Researcher: The target is nucleic acid binding protein 2 from Sarcopterygii, possibly one domain of it: LLKMTTETFVKDIKPGLKNLNVIFIVLETEQRNISKTKDGHEVRTCKVADKTGSINISVWDDIGSLIQPGDIIRLTKGYASVFKGCLTLYTGRGGDLQKIGE

The starting nanobody, numbered sequentially, is: QVQLVESGGGSVQPGESLRLSCQASGRLSDLSGVAWYRQAPGKQRELVARISSTGSAAYGDSAWGRFTISRDNTRNTVYLQMTSLNVEDTAVYYCNGERYLSLSRYNYEEYWGRGTQVTVSS

Predicted starting complex, target first:
Amino acid sequence: LLKMTTETFVKDIKPGLKNLNVIFIVLETEQRNISKTKDGHEVRTCKVADKTGSINISVWDDIGSLIQPGDIIRLTKGYASVFKGCLTLYTGRGGDLQKIGE
Amino acid sequence: QVQLVESGGGSVQPGESLRLSCQASGRLSDLSGVAWYRQAPGKQRELVARISSTGSAAYGDSAWGRFTISRDNTRNTVYLQMTSLNVEDTAVYYCNGERYLSLSRYNYEEYWGRGTQVTVSS
């Protein structure tokens, strides 16, 4: 058997949760405004969903162009925070985003 | 695996202009972004400008309005055009490049050039 990990459903994600493992499908890959960090990295928000709801995820630079609607992605070691009034997932240090289907 | 080589530094007087070049040994298009940093004696290294793989530019506070970053993928070169230079711009200017290894923003390689000296004095 594979190593057992507990995935969190989107409906159960709350601000401040850490070490989240989430599987979702990408709904939208663009926001009207792309933010920049002080260091000049581009940050965009993608809308993603599972069976229980939808949520935003923050992606950096070229990573956002490698993700397309319909991709199935597994986030590991994610965390959740509110950004501009919307609950948003982030990849934590040591975590990853892995395309596992489409 | 990518080497970055800066050039174009030198001594100039206040108010003059200088263009720095950063040439990549590999394909510039393989880097997610290229940035210029600078470090003056006794100061911490600071971001001057960054240009993304699609040509979007961002500027540090010290550079805004005076400097322009641009890229030429066919020459594998990123430029920093500096105008209205003053004594506070005296520093070693470093080229920096990043390449992501996965979809995680924390999984990347970073490349630094050796730097090129810019000296502004009367």

Modeller: Every structure and outcome here is computed, not measured in an experiment.

Researcher: What happens with binder Arg50 to Ser? This CDR2 arginine hydrogen-bonds to the target's Asp39 backbone and rests against Gly40 and His41.

Modeller: It is predicted to destabilize the complex greatly, leaving no reliable binding arrangement. Serine is probably too short to reach those residues.

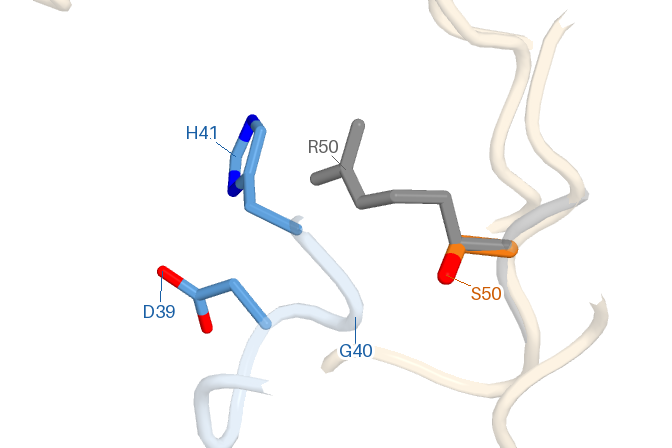
Arg50 to Ser, overlaid on the earlier pose near Asp39, Gly40 and His41, with the old side chain gray, the new orange and target residues blue. Only one of the repeated predictions is pictured each time, with dashes for its possible hydrogen bonds; the text counts only contacts that most of the models share.

Researcher: And Ser32 to Lys, Tyr100 to Trp and Leu103 to His? In CDR1, Ser32 grazes target Asp62. In CDR3, Tyr100 hydrogen-bonds to target Asp61 and contacts Ile63, while Leu103 meets target Ile63, Leu66 and Leu97.

Modeller: By the model, this variant is far less likely to bind. Polar histidine may suit that hydrophobic patch poorly, but the three effects cannot be separated.

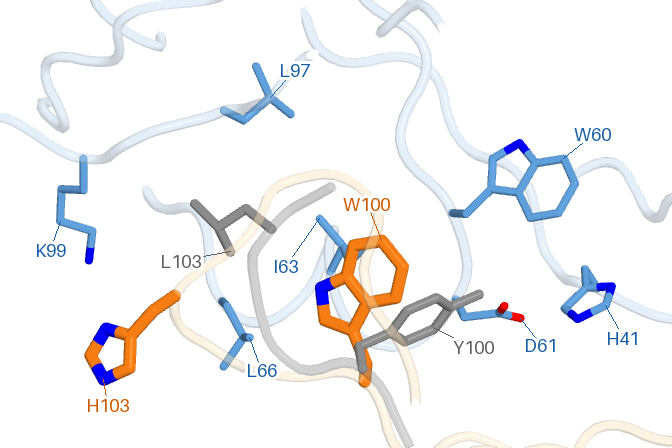
Tyr100 to Trp and Leu103 to His, overlaid on the earlier pose near target Asp61, Ile63, Leu66 and Leu97.

Researcher: What about Ser32 to Ala, Arg50 to Phe and Arg105 to His? Arg105, in CDR3, lies against target Trp60.

Modeller: Strong destabilization is predicted, with no dependable placement. Phenylalanine cannot make Arg50's hydrogen bond, which is one possible cause.

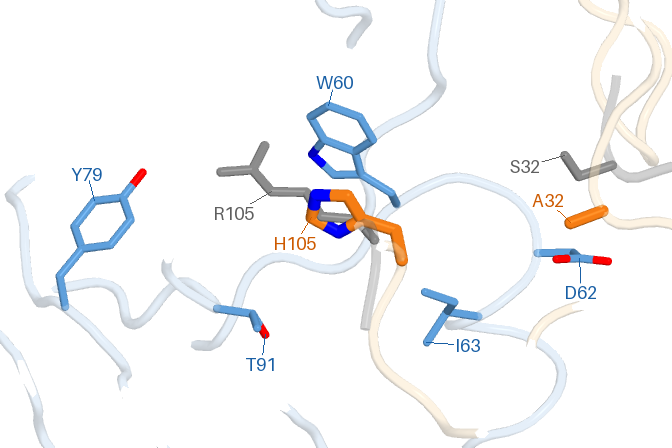
Arg105 to His and Ser32 to Ala, with target Trp60 and Asp62.

Researcher: Next are Leu31 to Asn, Ser53 to Tyr and Tyr106 to Gln. Leu31 in CDR1 has no lasting target contact, Ser53 in CDR2 brushes target Asp62, and Tyr106 in CDR3 covers target Gly92 and Arg93.

Modeller: Binding becomes much less likely in the model. Losing the flat ring over that loop could matter, as could crowding at position 53.

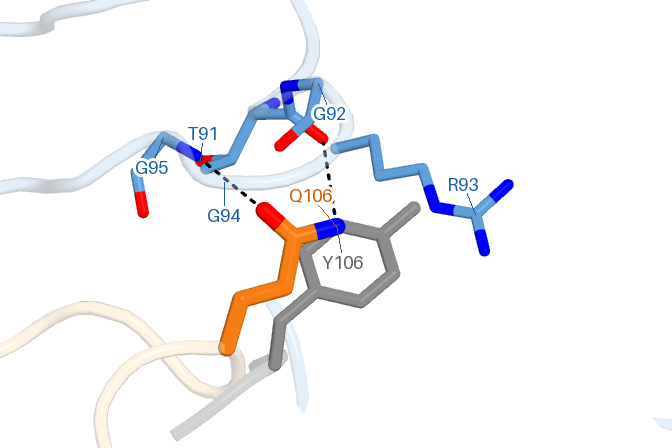
Tyr106 to Gln, with target Gly92 and Arg93.

Researcher: Take Tyr100 to Ile alone, at target Asp61 and Ile63.

Modeller: The complex is predicted to be greatly destabilized, and its arrangement becomes uncertain. Isoleucine stays hydrophobic but lacks the ring and hydroxyl, suggesting that one or both matter.

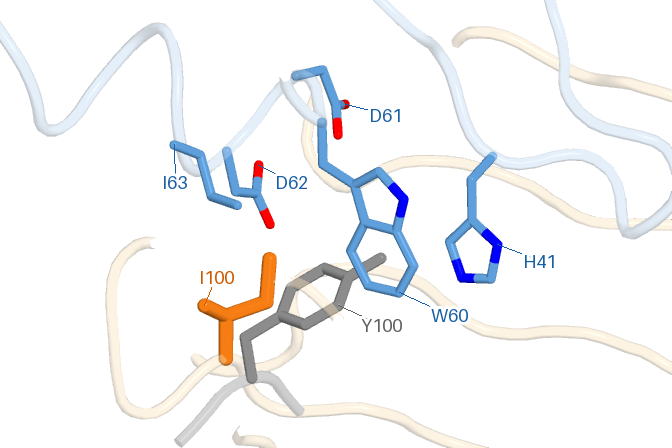
Tyr100 to Ile, with target Asp61 and Ile63.

Researcher: And Tyr106 to Phe, over target Gly92 and Arg93?

Modeller: Predicted stability is about unchanged, so the starting design remains the running best. Phenylalanine keeps both contacts and adds target Thr91, while binder Ser102 loses its hydrogen bond to target Asp96. The hydroxyl here seems dispensable.

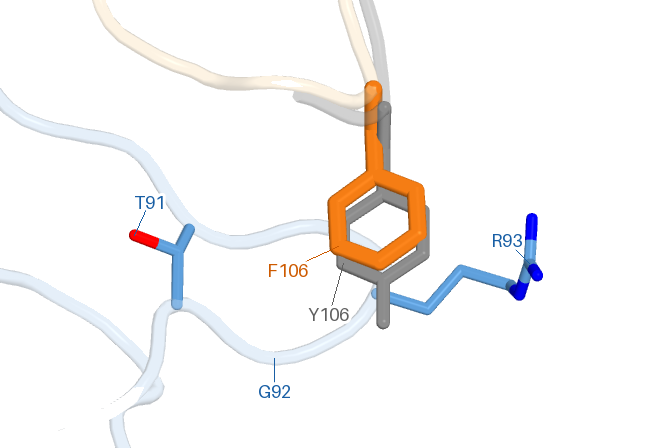
Tyr106 to Phe, with target Thr91, Gly92 and Arg93.

Researcher: How about Ser52 to Asn, Ala57 to Asp and Leu103 to Gln? In CDR2, Ser52 hydrogen-bonds to target Glu42, and Ala57's backbone to target Lys36.

Modeller: The model finds this variant much less likely to bind. It again puts a polar group on the target's hydrophobic patch, though the CDR2 replacements may contribute.

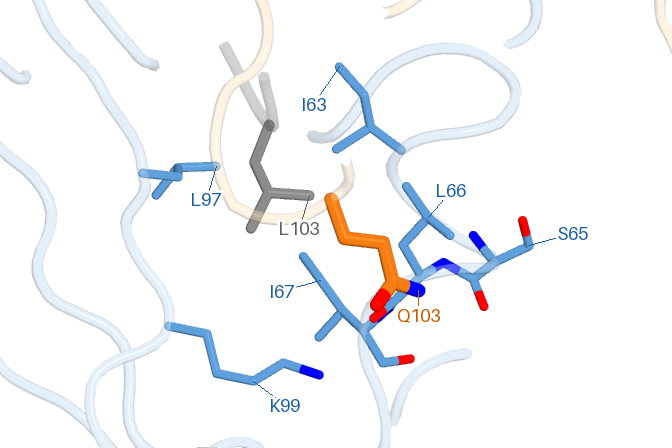
Leu103 to Gln, overlaid on the earlier pose near target Ile63, Leu66 and Leu97.

Researcher: What does Ser52 to Leu do at target Glu42?

Modeller: It leaves the predicted likelihood of binding roughly level and is not kept. Leucine leans on Glu42, binder Ala58 gains contact with target Gly40, and binder Glu98 loses its hydrogen bond to target His41. Packing apparently can substitute for serine's bond.

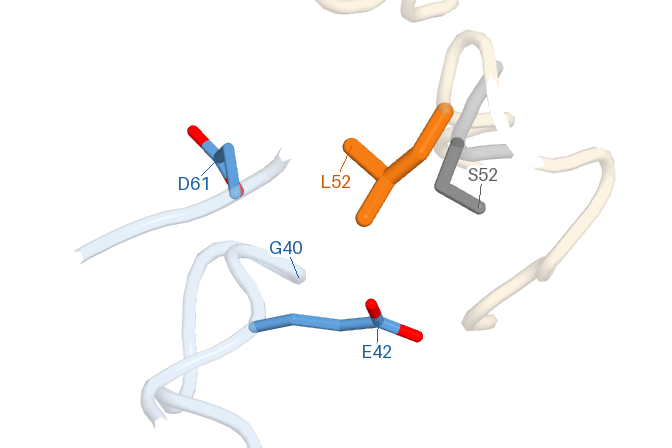
Ser52 to Leu, with target Gly40 and Glu42.

Researcher: Consider Glu98 to Arg. This CDR3 glutamate hydrogen-bonds to target His41 and sits near Asp61, which is also negative.

Modeller: That is predicted to stabilize the complex and becomes the running best. Arg98 rests against His41. Binder Arg50 gains a hydrogen bond to His41, Arg105 gains one to the target's Thr91 backbone, and Ala58 contacts target Lys36. Relief of repulsion with Asp61 is a likely reason.

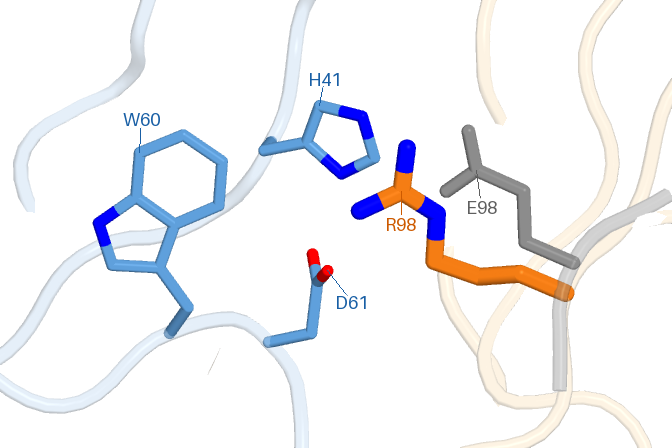
Glu98 to Arg, with target His41 and Asp61.

Researcher: From there, what of Ser52 to Tyr, Ser56 to Asn and Arg98 to His? Ser52 now only skims target Glu42, while Ser56 in CDR2 hydrogen-bonds to target Lys36 and Glu42.

Modeller: Predicted stability falls sharply, with no trustworthy pose. Disrupting Ser56's bonds or giving up arginine's charge could each contribute.

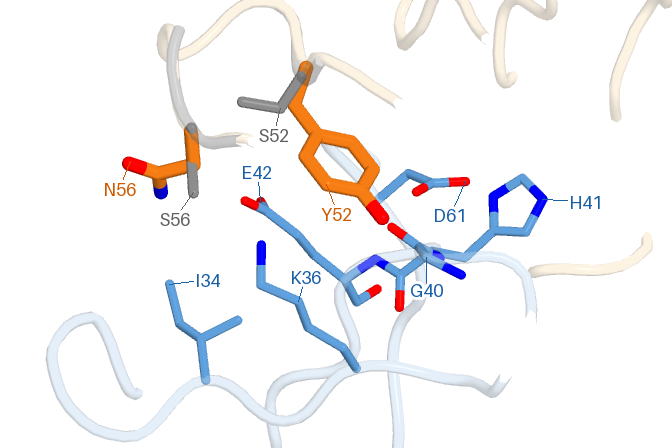
Ser52 to Tyr and Ser56 to Asn, overlaid on the earlier pose near target Lys36 and Glu42.

Researcher: And Arg50 to Tyr, Arg98 to His and Leu103 to Arg? Both existing arginines touch target His41, and Leu103's patch now includes target Ile67.

Modeller: This variant is far less likely to bind, by the model. It alters both His41 partners and brings charge to hydrophobic residues, so several causes are plausible.

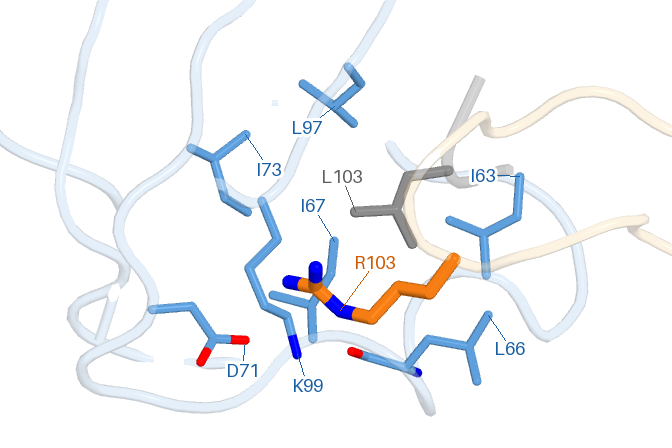
Leu103 to Arg, overlaid on the earlier pose near target Ile63, Leu66, Ile67 and Leu97.

Researcher: What about Ala57 to Pro, Arg105 to Pro and Tyr106 to His? Ala57 bonds to target Lys36; Arg105 contacts target Trp60 and hydrogen-bonds to Tyr79 and Thr91; Tyr106 covers target Gly92 and Arg93.

Modeller: The model makes this variant more likely to bind, and all three join Arg98 in the running best. Pro57 keeps the backbone bond, Pro105 sits against Trp60 and Thr91, and His106 hydrogen-bonds to Thr91's backbone while touching Arg93. Arg98 also gains a hydrogen bond to target His41. The prolines may stiffen their loops, but no replacement earns individual credit.

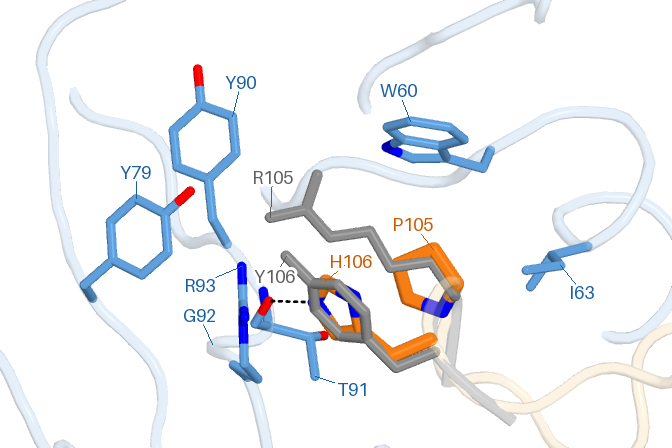
Arg105 to Pro and Tyr106 to His, with target Trp60, Thr91 and Arg93.

Researcher: Now Ser32 to Lys alone? Ser32 hydrogen-bonds to target Asp62 in the running best.

Modeller: A large destabilization is predicted, with no settled arrangement. Despite its complementary charge, lysine may be too long for this spot.

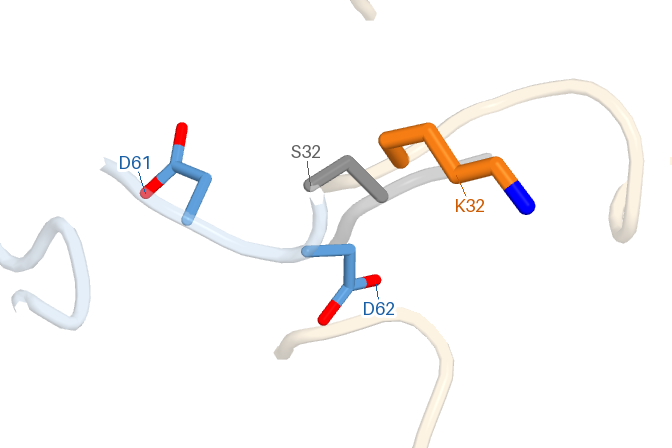
Ser32 to Lys, with target Asp61 and Asp62.

Researcher: Then Arg98 to Glu, Tyr100 to Phe and Pro105 to Arg, at target His41, Asp61 and Trp60 respectively?

Modeller: Modelled binding is much less likely. The variant restores a negative charge near Asp61 and removes the hydroxyl that bonds to it, though neither effect is isolated.

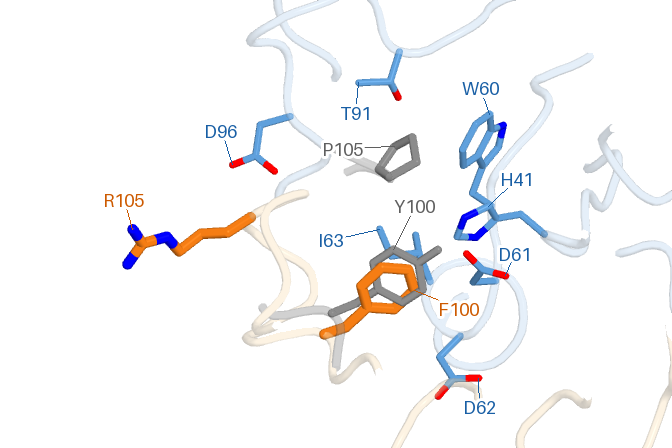
Tyr100 to Phe and Pro105 to Arg, with target Trp60, Asp61 and Thr91.

Researcher: How do Ala58 to Lys, Tyr100 to Gln and Ser104 to Glu fare? Ala58 in CDR2 touches target Lys36, and Ser104 in CDR3 touches target Asp96.

Modeller: They are predicted to destabilize the complex severely, leaving its geometry unclear. Like charges could repel at both sites, and Tyr100's ring is gone too.

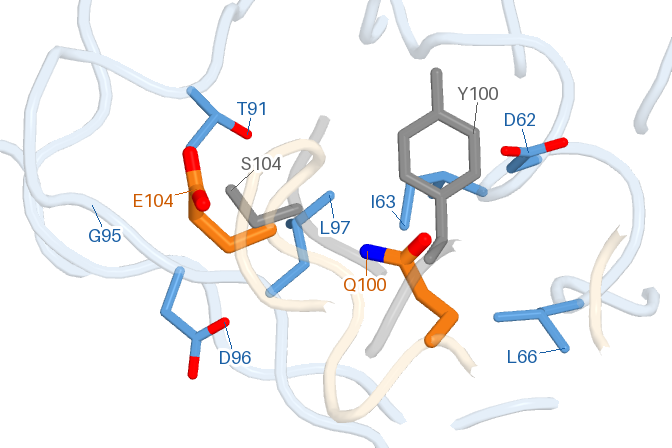
Ser104 to Glu and Tyr100 to Gln, with target Ile63 and Asp96.

Researcher: And Pro57 to Thr, Arg98 to Glu and Pro105 to Arg, at target Lys36, His41 and Trp60 respectively?

Modeller: The variant is far less likely to bind in the model. Thr57 keeps the backbone bond, Arg105 contacts target Trp60 and Tyr79, and Glu98 bonds to His41 but again neighbors target Asp61. Binder Arg50 loses its His41 bond and Ala58 its Lys36 contact. Renewed repulsion fits the earlier single replacement, though losing the prolines may also matter.

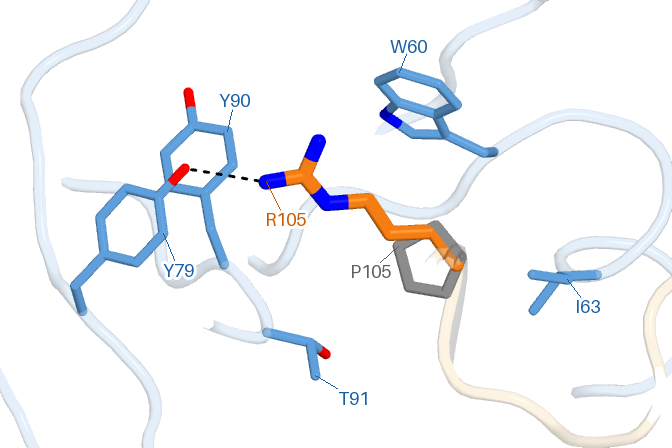
Pro105 to Arg, with target Trp60, Tyr79 and Thr91.

Researcher: What about Ser32 to Tyr, at the hydrogen bond to target Asp62?

Modeller: It greatly destabilizes the predicted complex. Tyrosine lies against Asp62 without bonding to it. Together with lysine's result, this suggests a small hydrogen-bonding side chain fits best.

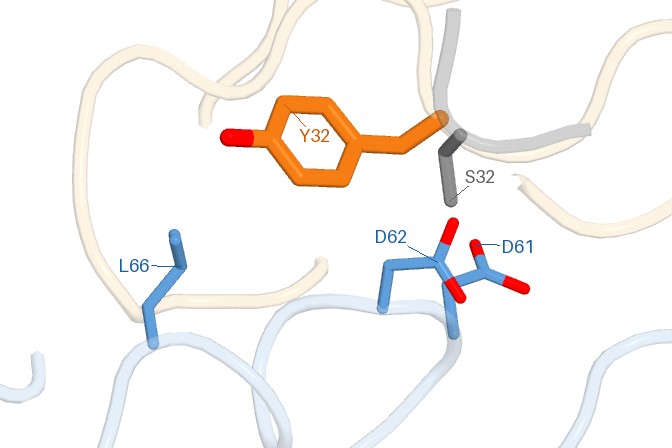
Ser32 to Tyr, with target Asp61, Asp62 and Leu66.

Researcher: And Ala58 to Tyr, Arg98 to Leu and Ser102 to Pro? Ala58 touches target Lys36, while Arg98 and CDR3's Ser102 hydrogen-bond to target His41 and Asp96 respectively.

Modeller: The model rates binding as much less likely. Neither leucine nor proline can supply those side-chain bonds, and tyrosine may crowd Lys36.

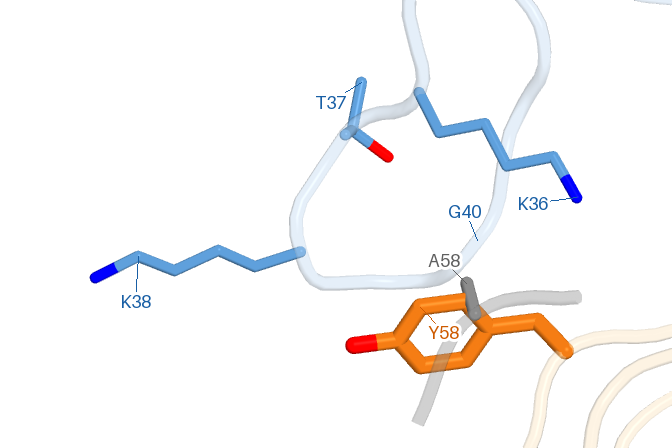
Ala58 to Tyr, with target Lys36 and Gly40.

Researcher: Which design is best overall, and what does this target want?

Modeller: It carries Ala57 to Pro, Glu98 to Arg, Arg105 to Pro and Tyr106 to His, and is predicted to be far more likely to bind than the start: QVQLVESGGGSVQPGESLRLSCQASGRLSDLSGVAWYRQAPGKQRELVARISSTGSPAYGDSAWGRFTISRDNTRNTVYLQMTSLNVEDTAVYYCNGRRYLSLSPHNYEEYWGRGTQVTVSS

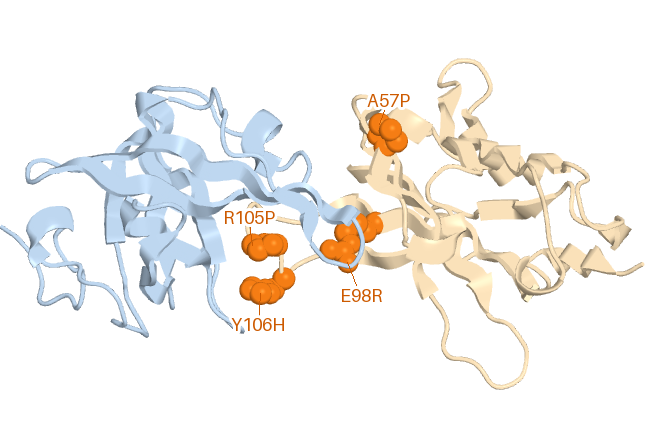
The final complex, with the target pale blue, the binder pale orange and the changed side chains as orange spheres.

Modeller: The predictions favor binder Arg50 at target Asp39 and His41, Arg98 at His41, Tyr100's ring and hydroxyl at Asp61, and a small Ser32 at Asp62. Single replacements support each of these.

Combined replacements suggest, less firmly, keeping hydrophobic Leu103 on the target's Ile63, Leu66, Ile67 and Leu97. Pro57, Pro105 and His106 are favored as a set, meeting target Lys36, Trp60 and the Thr91 region. Position 52 tolerates leucine, and 106 phenylalanine.

The predictions argue against negative charge at binder position 98, bulk at 32, shortening Arg50, replacing Tyr100 and, tentatively, polar or charged side chains at 103.